# A minibinder interface on an XRE family regulator

A cysteine, with a methionine beside it, forms a small nonpolar patch in a site otherwise dominated by charged and polar side chains. The site belongs to the target, a DNA-binding XRE family transcriptional regulator from Eubacteriales.

Target sequence: MVARRLKELRTEHKLTQNDIAALLNISREAYCMYENQKRQLNYESLCILADYYHVTLDYLFGRSDRSDLTGPLGSEEKLLLEYYRAMDQRGRENVMGMAKVEYQRGIKRRDFPGPVI

Starting binder, 78 residues: MKEYEEAIEIARYLMKRYGNPDAEFYYRDLRESYPDYLKNKDGERGEFFRDDFLETTEYNLRELRKLRRLLEELEAAQ

Co-folded model of the target and the binder:
């Protein structure tokens, strides 16, 4: 699974095996063996490649179909989670309700053109 | 090998005629795999490097043929 996704990402980015080998500071021959499942990349090399391609490790391991990078939470997002976890059930239901409304408003604008003015 | 020679020929053609960066990538991929194949094909890991070179060549040849068809069709539509 990992080897196949690494090959797909590499070819999508128009990079040769030598290009990735240089990024990892190994020989092309060694990288070729990793990409063909003859050897396993260590987790440090996998993290380097995930960062380089802007994908999550979950994507590389096949736990997610989304290749987009979902980076660490921003400061405001962390605070939102702290507030949510501190709320009682009623508070959590209110916040979730409002979040759903605003989320749906945002996707309606993207999917359907709003008024010009 | 015939497939390698054909793939190189197509890549050079597309680079020269269209300046196509994808053709340049396929050319680099082929040219960079060939020395490892030559170095290793008859040695201890020969089977692996022969298979690697074959797979690389077949993939790139298929993609280069698709690319040539696309670019020539676009040119003809001008």
């Amino acid at each position: 699974m990992v080897a196949r996704r690494l090959k797909e990402l590499r070819t999508e980015h128009k990079l040769t095996q030598n290009d990735i080998a240089a990024l990892l500071n190994i020989s092309r021959e060694a990288y070729c063996m990793y990409e063909n499942q003859k050897r396993q990349l260590n987790y440090e090399s996998l993290c380097i490649l995930a960062d380089y391609y802007h994908v999550t490790l979950d994507y590389l391991f096949g736990r997610s179909d989304r290749s987009d990078l979902t980076g660490p939470l921003g400061s405001e997002e962390k605070l939102l989670l702290e507030y949510y976890r501190a709320m009682d059930q009623r508070g959590r239901e209110n916040v979730m309700g409002m979040a759903k409304v605003e989320y749906q408003r945002g996707i309606k604008r993207r999917d359907f053109p709003g008024p010009v003015i | 090998m015939k497939e390698y020679e054909e793939a190189i020929e197509i890549a050079r053609y597309l680079m020269k005629r269209y300046g196509n960066p994808d053709a340049e990538f396929y050319y680099r991929d082929l040219r960079e795999s060939y020395p490892d194949y030559l170095k290793n094909k008859d040695g201890e890991r020969g089977e692996f490097f022969r298979d690697d070179f074959l797979e690389t060549t077949e993939y790139n040849l298929r993609e280069l043929r698709k690319l040539r068809r696309l670019l020539e069709e676009l040119e003809a539509a001008q």

The binder's second helix runs from target Lys14, Leu15 and Thr16 to target Arg28 and Glu29. Its third helix and the preceding loop cover the patch at target Cys32 and Met33. All structures and changes in binding described here come from computation, not from measurement.

## The second helix and the loop beyond it

E32N weakens predicted binding relative to the starting design. Binder Glu32 hydrogen-bonds to target Thr16 and rests against target Asn18. Asparagine is shorter and neutral, so it may fall short of these partners, though the variant yields no reliable pose to check.

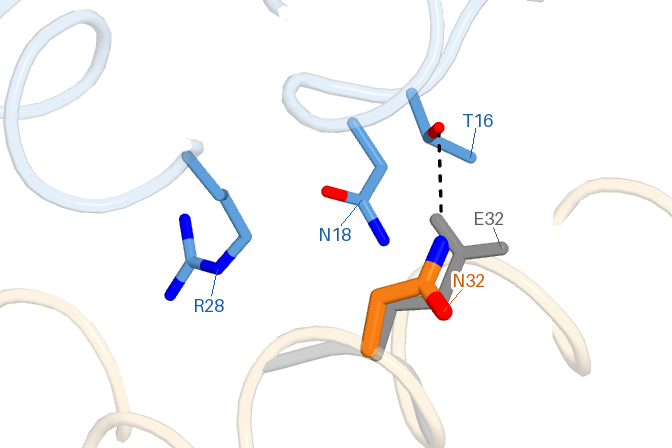
E32N near target Thr16, Asn18 and Arg28, with the old side chain gray, the new one orange and target residues blue. Each close-up shows one of several predicted models, with close polar atoms joined by dashes; only those that persist from model to model count as bonds in the text.

Set against the starting design, R45F is predicted to be about equivalent. In the binder's loop, arginine and phenylalanine both lean on target Met33, which suggests that this contact needs no charge. The starting design stays in place.

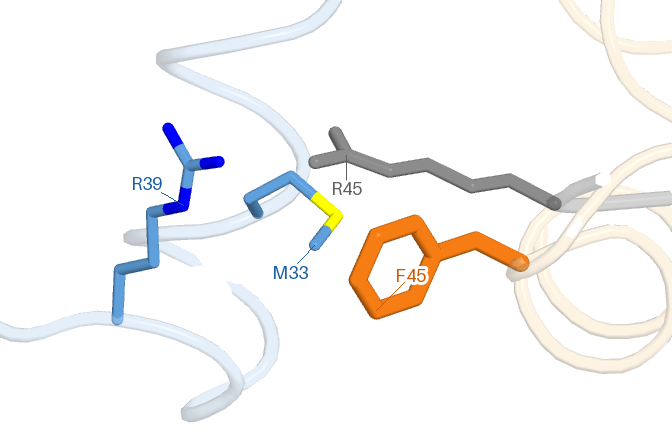
R45F beside target Met33 and Arg39.

When it comes to F25Y, modelled binding gets better. Either ring at binder position 25 lies along target Lys14, Leu15 and Thr16. Tyrosine adds a hydroxyl, and later models of this design show Tyr25 hydrogen-bonding to the target's Leu15 backbone, a plausible source of the gain. F25Y is carried forward.

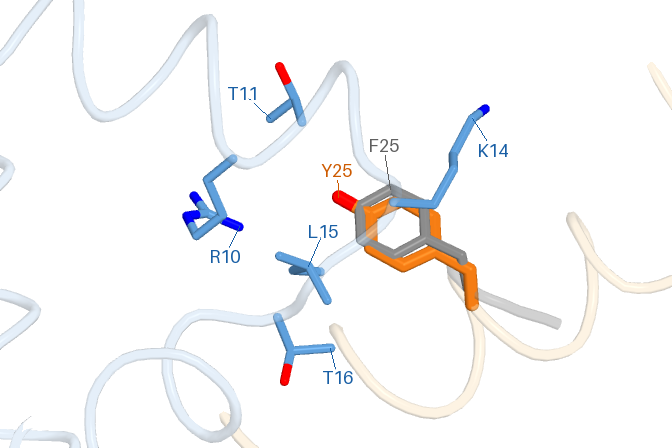
F25Y against target Lys14, Leu15 and Thr16.

## Around target Arg28 and Glu29

For D36S/Y59E, predicted binding is higher than for the best design so far. Binder Asp36 forms a salt bridge with target Arg28 but sits close to the negative charge of target Glu29, whereas neutral Ser36 hydrogen-bonds to both. On the third helix, binder Tyr59 has no stable partner, while Glu59 pairs with target Lys7. Either substitution could account for the gain, which comes even though binder Lys39 and Asn40 lose interactions with target Glu29. Both are kept.

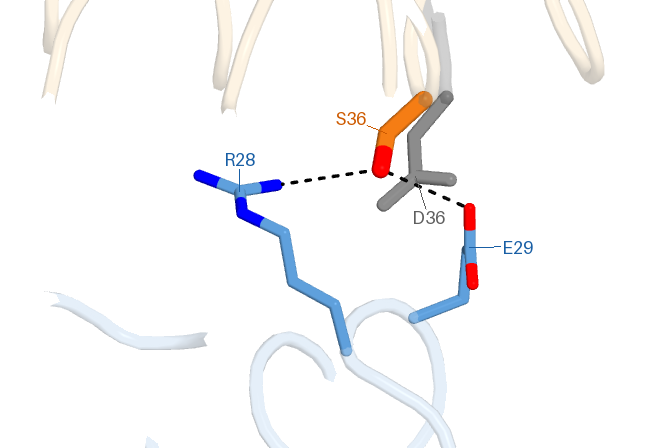
D36S facing target Arg28 and Glu29.

The Y25F/N40K design's predicted affinity drops sharply. Binder Phe25 still covers the target loop but cannot bond to its backbone, and Lys40 loses the faint contact that Asn40 has with target Glu29. Binder Asp29 and Arg45 also come away from target Thr16 and Met33, respectively. The missing hydroxyl probably contributes, but its share cannot be separated from the lysine's.

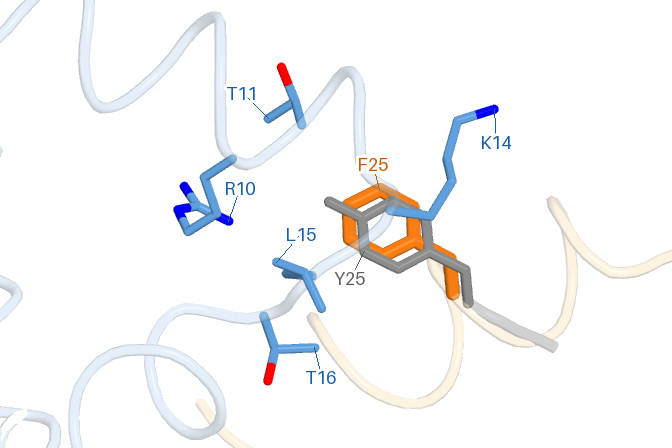
Y25F among target Thr11, Lys14, Leu15 and Thr16.

M1D/S36D weakens computed binding. Binder position 1 has no lasting contact with the target as either residue. Binder Asp36 regains its salt bridge to target Arg28, and Lys39 its bridge to target Glu29, but the aspartate again sits near that glutamate. Repulsion is the likelier cause, although this design does not isolate it.

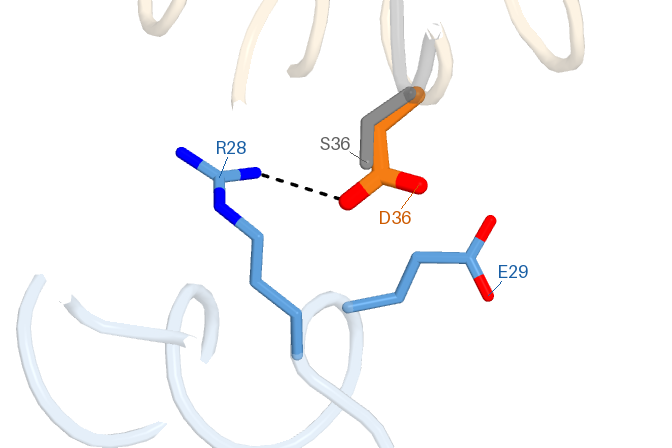
S36D near target Arg28 and Glu29, with the old binder laid onto the new pose.

## The binder's loop and the middle of its second helix

Compared with the best design so far, which now carries F25Y/D36S/Y59E, R45F is again predicted to be equivalent. Phenylalanine takes over the arginine's contact with target Met33, and binder Phe49 reaches that methionine too. The added packing brings no evident benefit, and Arg45 stays.

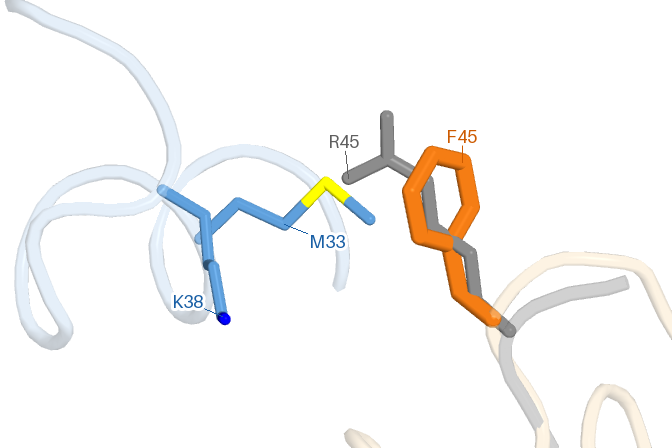
R45F beside target Met33 and Lys38.

With E32L, modelled binding gets worse. Leucine still lies against target Thr16 and Asn18 but cannot make the glutamate's hydrogen bond to Thr16, and binder Phe49 shifts from target Cys32 to Met33. Covering the threonine and asparagine seems a poor substitute for giving them a polar partner.

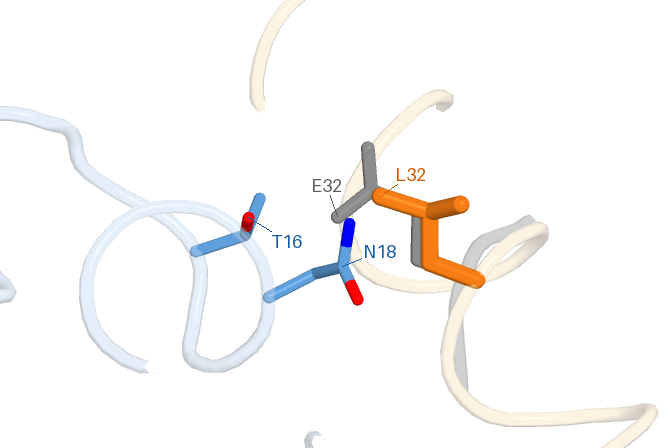
E32L against target Thr16 and Asn18.

For S33Q, predicted binding is far lower. Binder Ser33 only grazes target Arg28, and the variant cannot be placed on the target with confidence, so the contacts do not explain the loss. There may simply be too little room for glutamine.

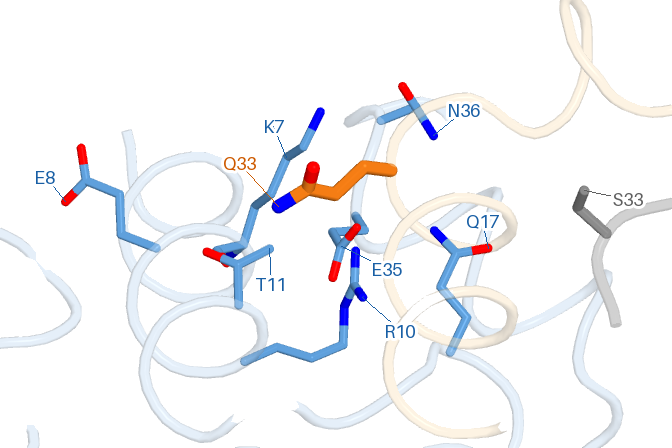
S33Q laid onto the earlier design's pose, with target residues including Arg10, Gln17 and Glu35.

## The cysteine patch and the target's Lys14 loop

The F48M design's predicted affinity increases greatly. On the binder's third helix, methionine meets the same target residues as phenylalanine: Cys32, Met33, Asn36 and Lys38. Its flexible chain may follow this surface more closely than a rigid ring can. Elsewhere, target Arg28 trades its hydrogen bond with binder Ser36 for a salt bridge with binder Glu32, and binder Asn40 bonds to target Glu29 again. This becomes the best design so far.

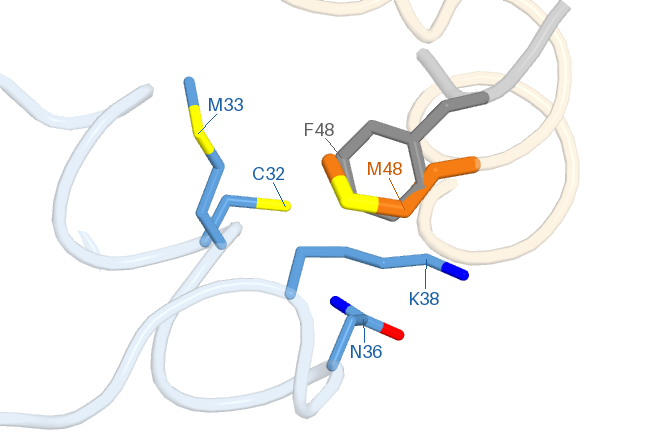
F48M over target Cys32, Met33, Asn36 and Lys38.

Y26A leaves predicted binding essentially unchanged. Binder Tyr26 merely brushes target Lys14 and alanine makes no consistent contact, so the ring appears dispensable. Binder Asp22 also leaves Lys14, and binder Glu32 loses its bridge to target Arg28, without evident cost. The substitution is not retained.

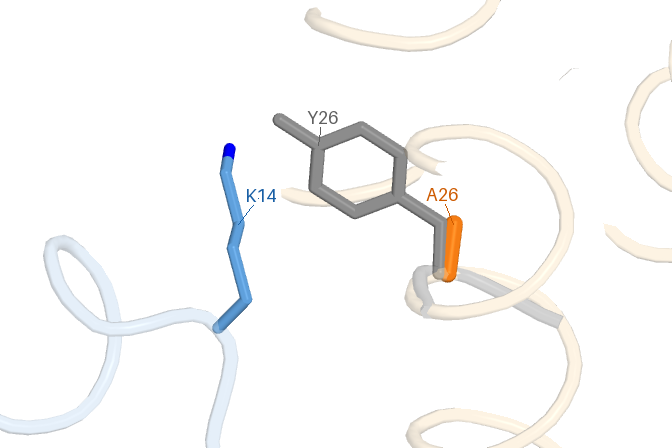
Y26A near target Lys14.

Against the best design so far, D22W/M48T is computed to be worse. Binder Asp22 touches target Lys14, and tryptophan extends that contact to target Glu12 and Lys100. At binder position 48, the short, branched threonine keeps the methionine's other neighbours but misses target Cys32. Lost reach is a reasonable explanation, though the bulky tryptophan could also be responsible.

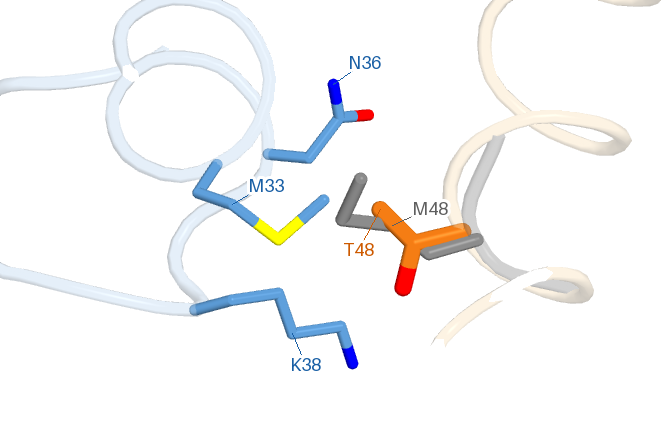
M48T near target Met33, Asn36 and Lys38, with the old binder laid onto the new pose.

When it comes to Y25D/M48I, predicted binding gets much worse. Aspartate replaces the ring that lies along the target's Lys14 loop with a short, charged group, and isoleucine puts a branched chain where methionine covers target Cys32. Either could hurt, and with no dependable pose neither can be singled out.

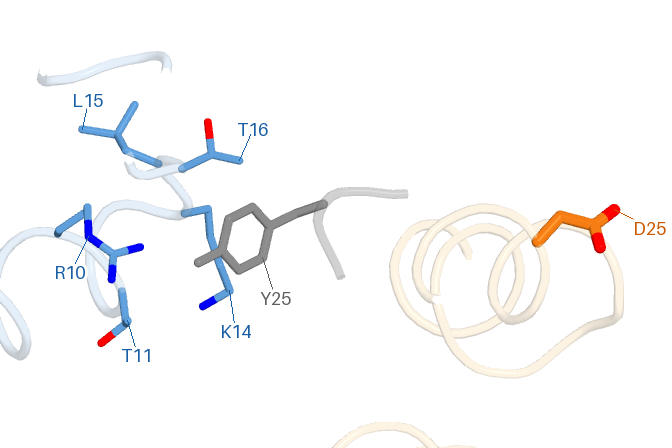
Y25D laid onto the earlier design's pose, by target Lys14, Leu15 and Thr16.

## Beside target Met33 and Lys38

For E3D/R45F, computed binding is steady. Position 3, on the binder's first helix, engages the target with neither acid. Binder Phe45 lies against target Met33 and Lys38 just as Arg45 does, in keeping with the earlier designs. Neither substitution is adopted.

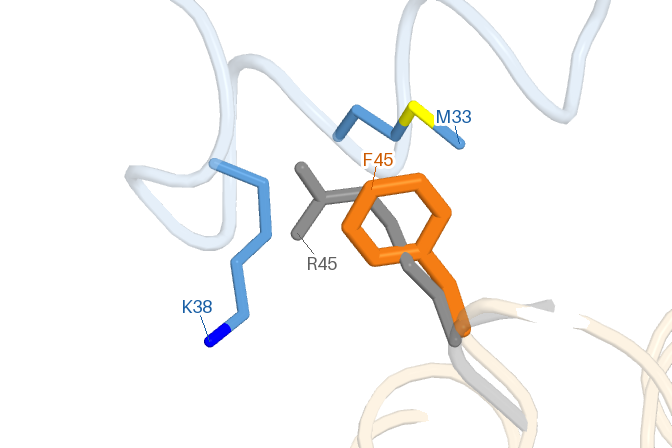
R45F against target Met33 and Lys38.

The S36A/R45D design's predicted affinity is maintained. Alanine gives up binder Ser36's hydrogen bond to target Glu29 and rests on target Arg28, while Asp45 hardly reaches the arginine's partners, target Met33 and Lys38. Unless opposing effects cancel, neither the serine hydroxyl nor this loop contact matters much. The best design so far stands.

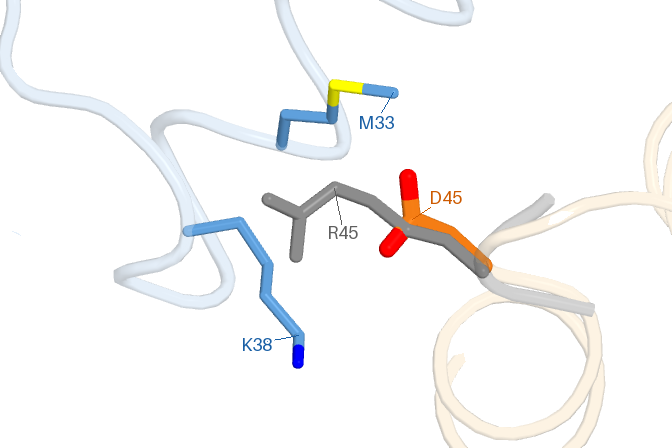
R45D near target Met33 and Lys38.

## From target Thr16 to Glu29

D29G greatly weakens predicted binding. Binder Asp29 sits against target Thr16, whereas glycine only skims target Lys7 in a shifted pose. Binder Glu32 loses its bonds to target Asn18 and Arg28, and binder Asp22 leaves target Lys14. Glycine removes a side chain and tends to loosen helices, which may explain why the disturbance spreads.

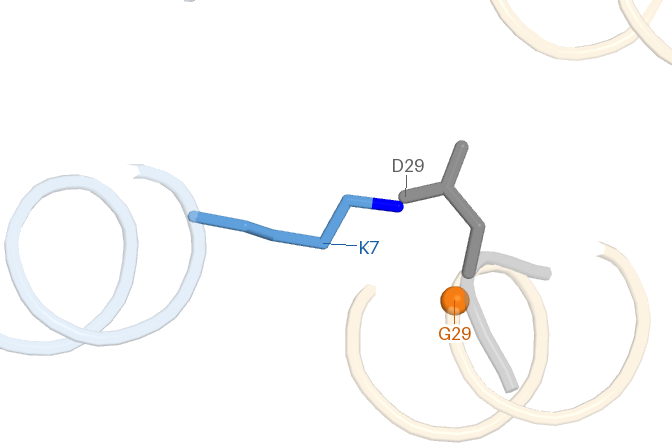
D29G and target Lys7, with the old binder laid onto the new pose.

Relative to the best design so far, E32Y is predicted to be far worse. Tyrosine stays in contact with target Thr16 and Asn18 but loses the glutamate's hydrogen bonds to them and its salt bridge to target Arg28. Binder Tyr25 and Asn40 lose their hydrogen bonds to the target as well. The large ring probably unsettles the seating of the helix, on top of removing the carboxylate.

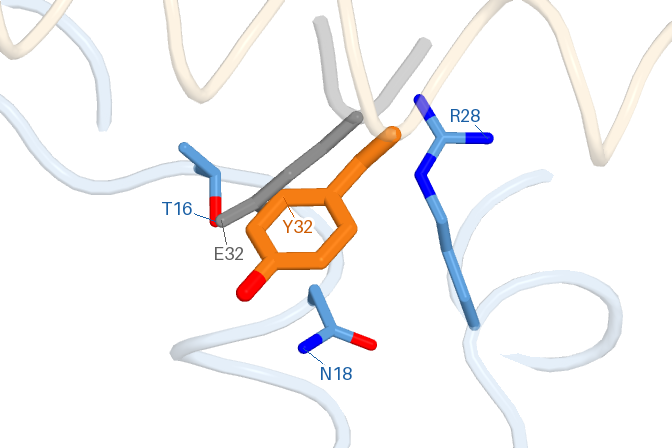
E32Y among target Thr16, Asn18 and Arg28.

With S36D alone, modelled binding gets worse. The serine's hydrogen bond to target Glu29 gives way to a close approach of like charges. Binder Asp36 does pair with target Arg28, but binder Glu32 loses both that arginine and target Asn18. Since alanine appears tolerated here, the cost probably lies in the added negative charge more than in the missing hydroxyl.

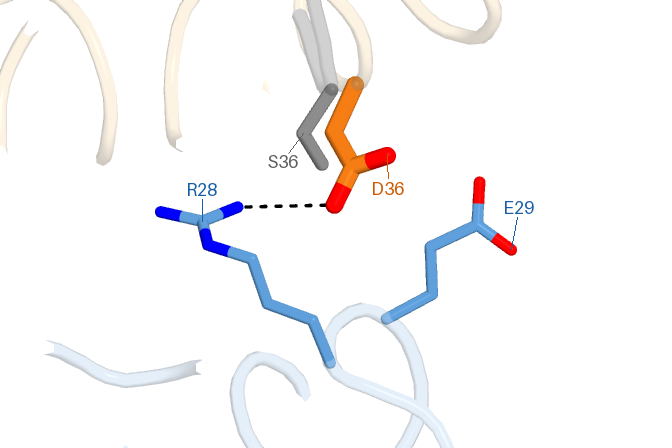
S36D facing target Arg28 and Glu29.

## The interface as a whole

The best design overall carries F25Y/D36S/F48M/Y59E and is predicted to bind far better than the starting design.

Final sequence: MKEYEEAIEIARYLMKRYGNPDAEYYYRDLRESYPSYLKNKDGERGEMFRDDFLETTEENLRELRKLRRLLEELEAAQ

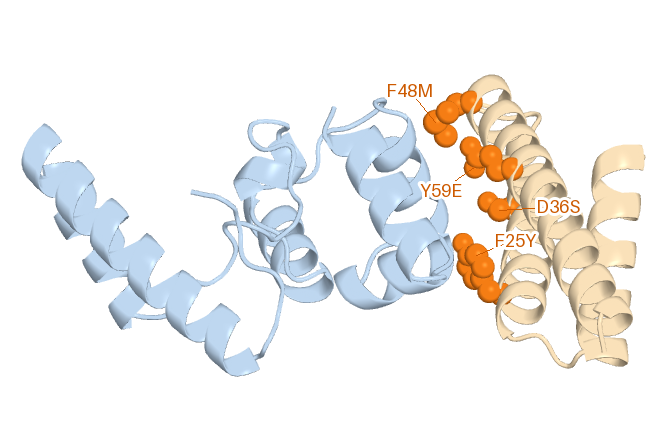
The final complex, with the target pale blue, the binder pale orange and side chains that differ from the start as orange spheres.

The predictions favor a binder that holds both the target's Lys14 loop and its cysteine patch. At binder position 25, they prefer tyrosine, which can pack along the loop and bond to its backbone. At position 48, they strongly prefer methionine to phenylalanine, pointing to a long, flexible, nonpolar side chain over target Cys32 and Met33. Binder position 32 does best as glutamate, a polar partner for target Thr16, Asn18 and Arg28, while asparagine, leucine and tyrosine all fare worse.

Binder position 36 is best kept small and neutral, since an acid that pairs with target Arg28 also approaches target Glu29. Glutamate at binder position 59 complements target Lys7, though its own contribution is untested. Binder positions 26 and 45 look tolerant of change. The predictions argue strongly against glycine at binder position 29 and glutamine at 33, so these second-helix positions deserve caution even though their contacts with the target look modest.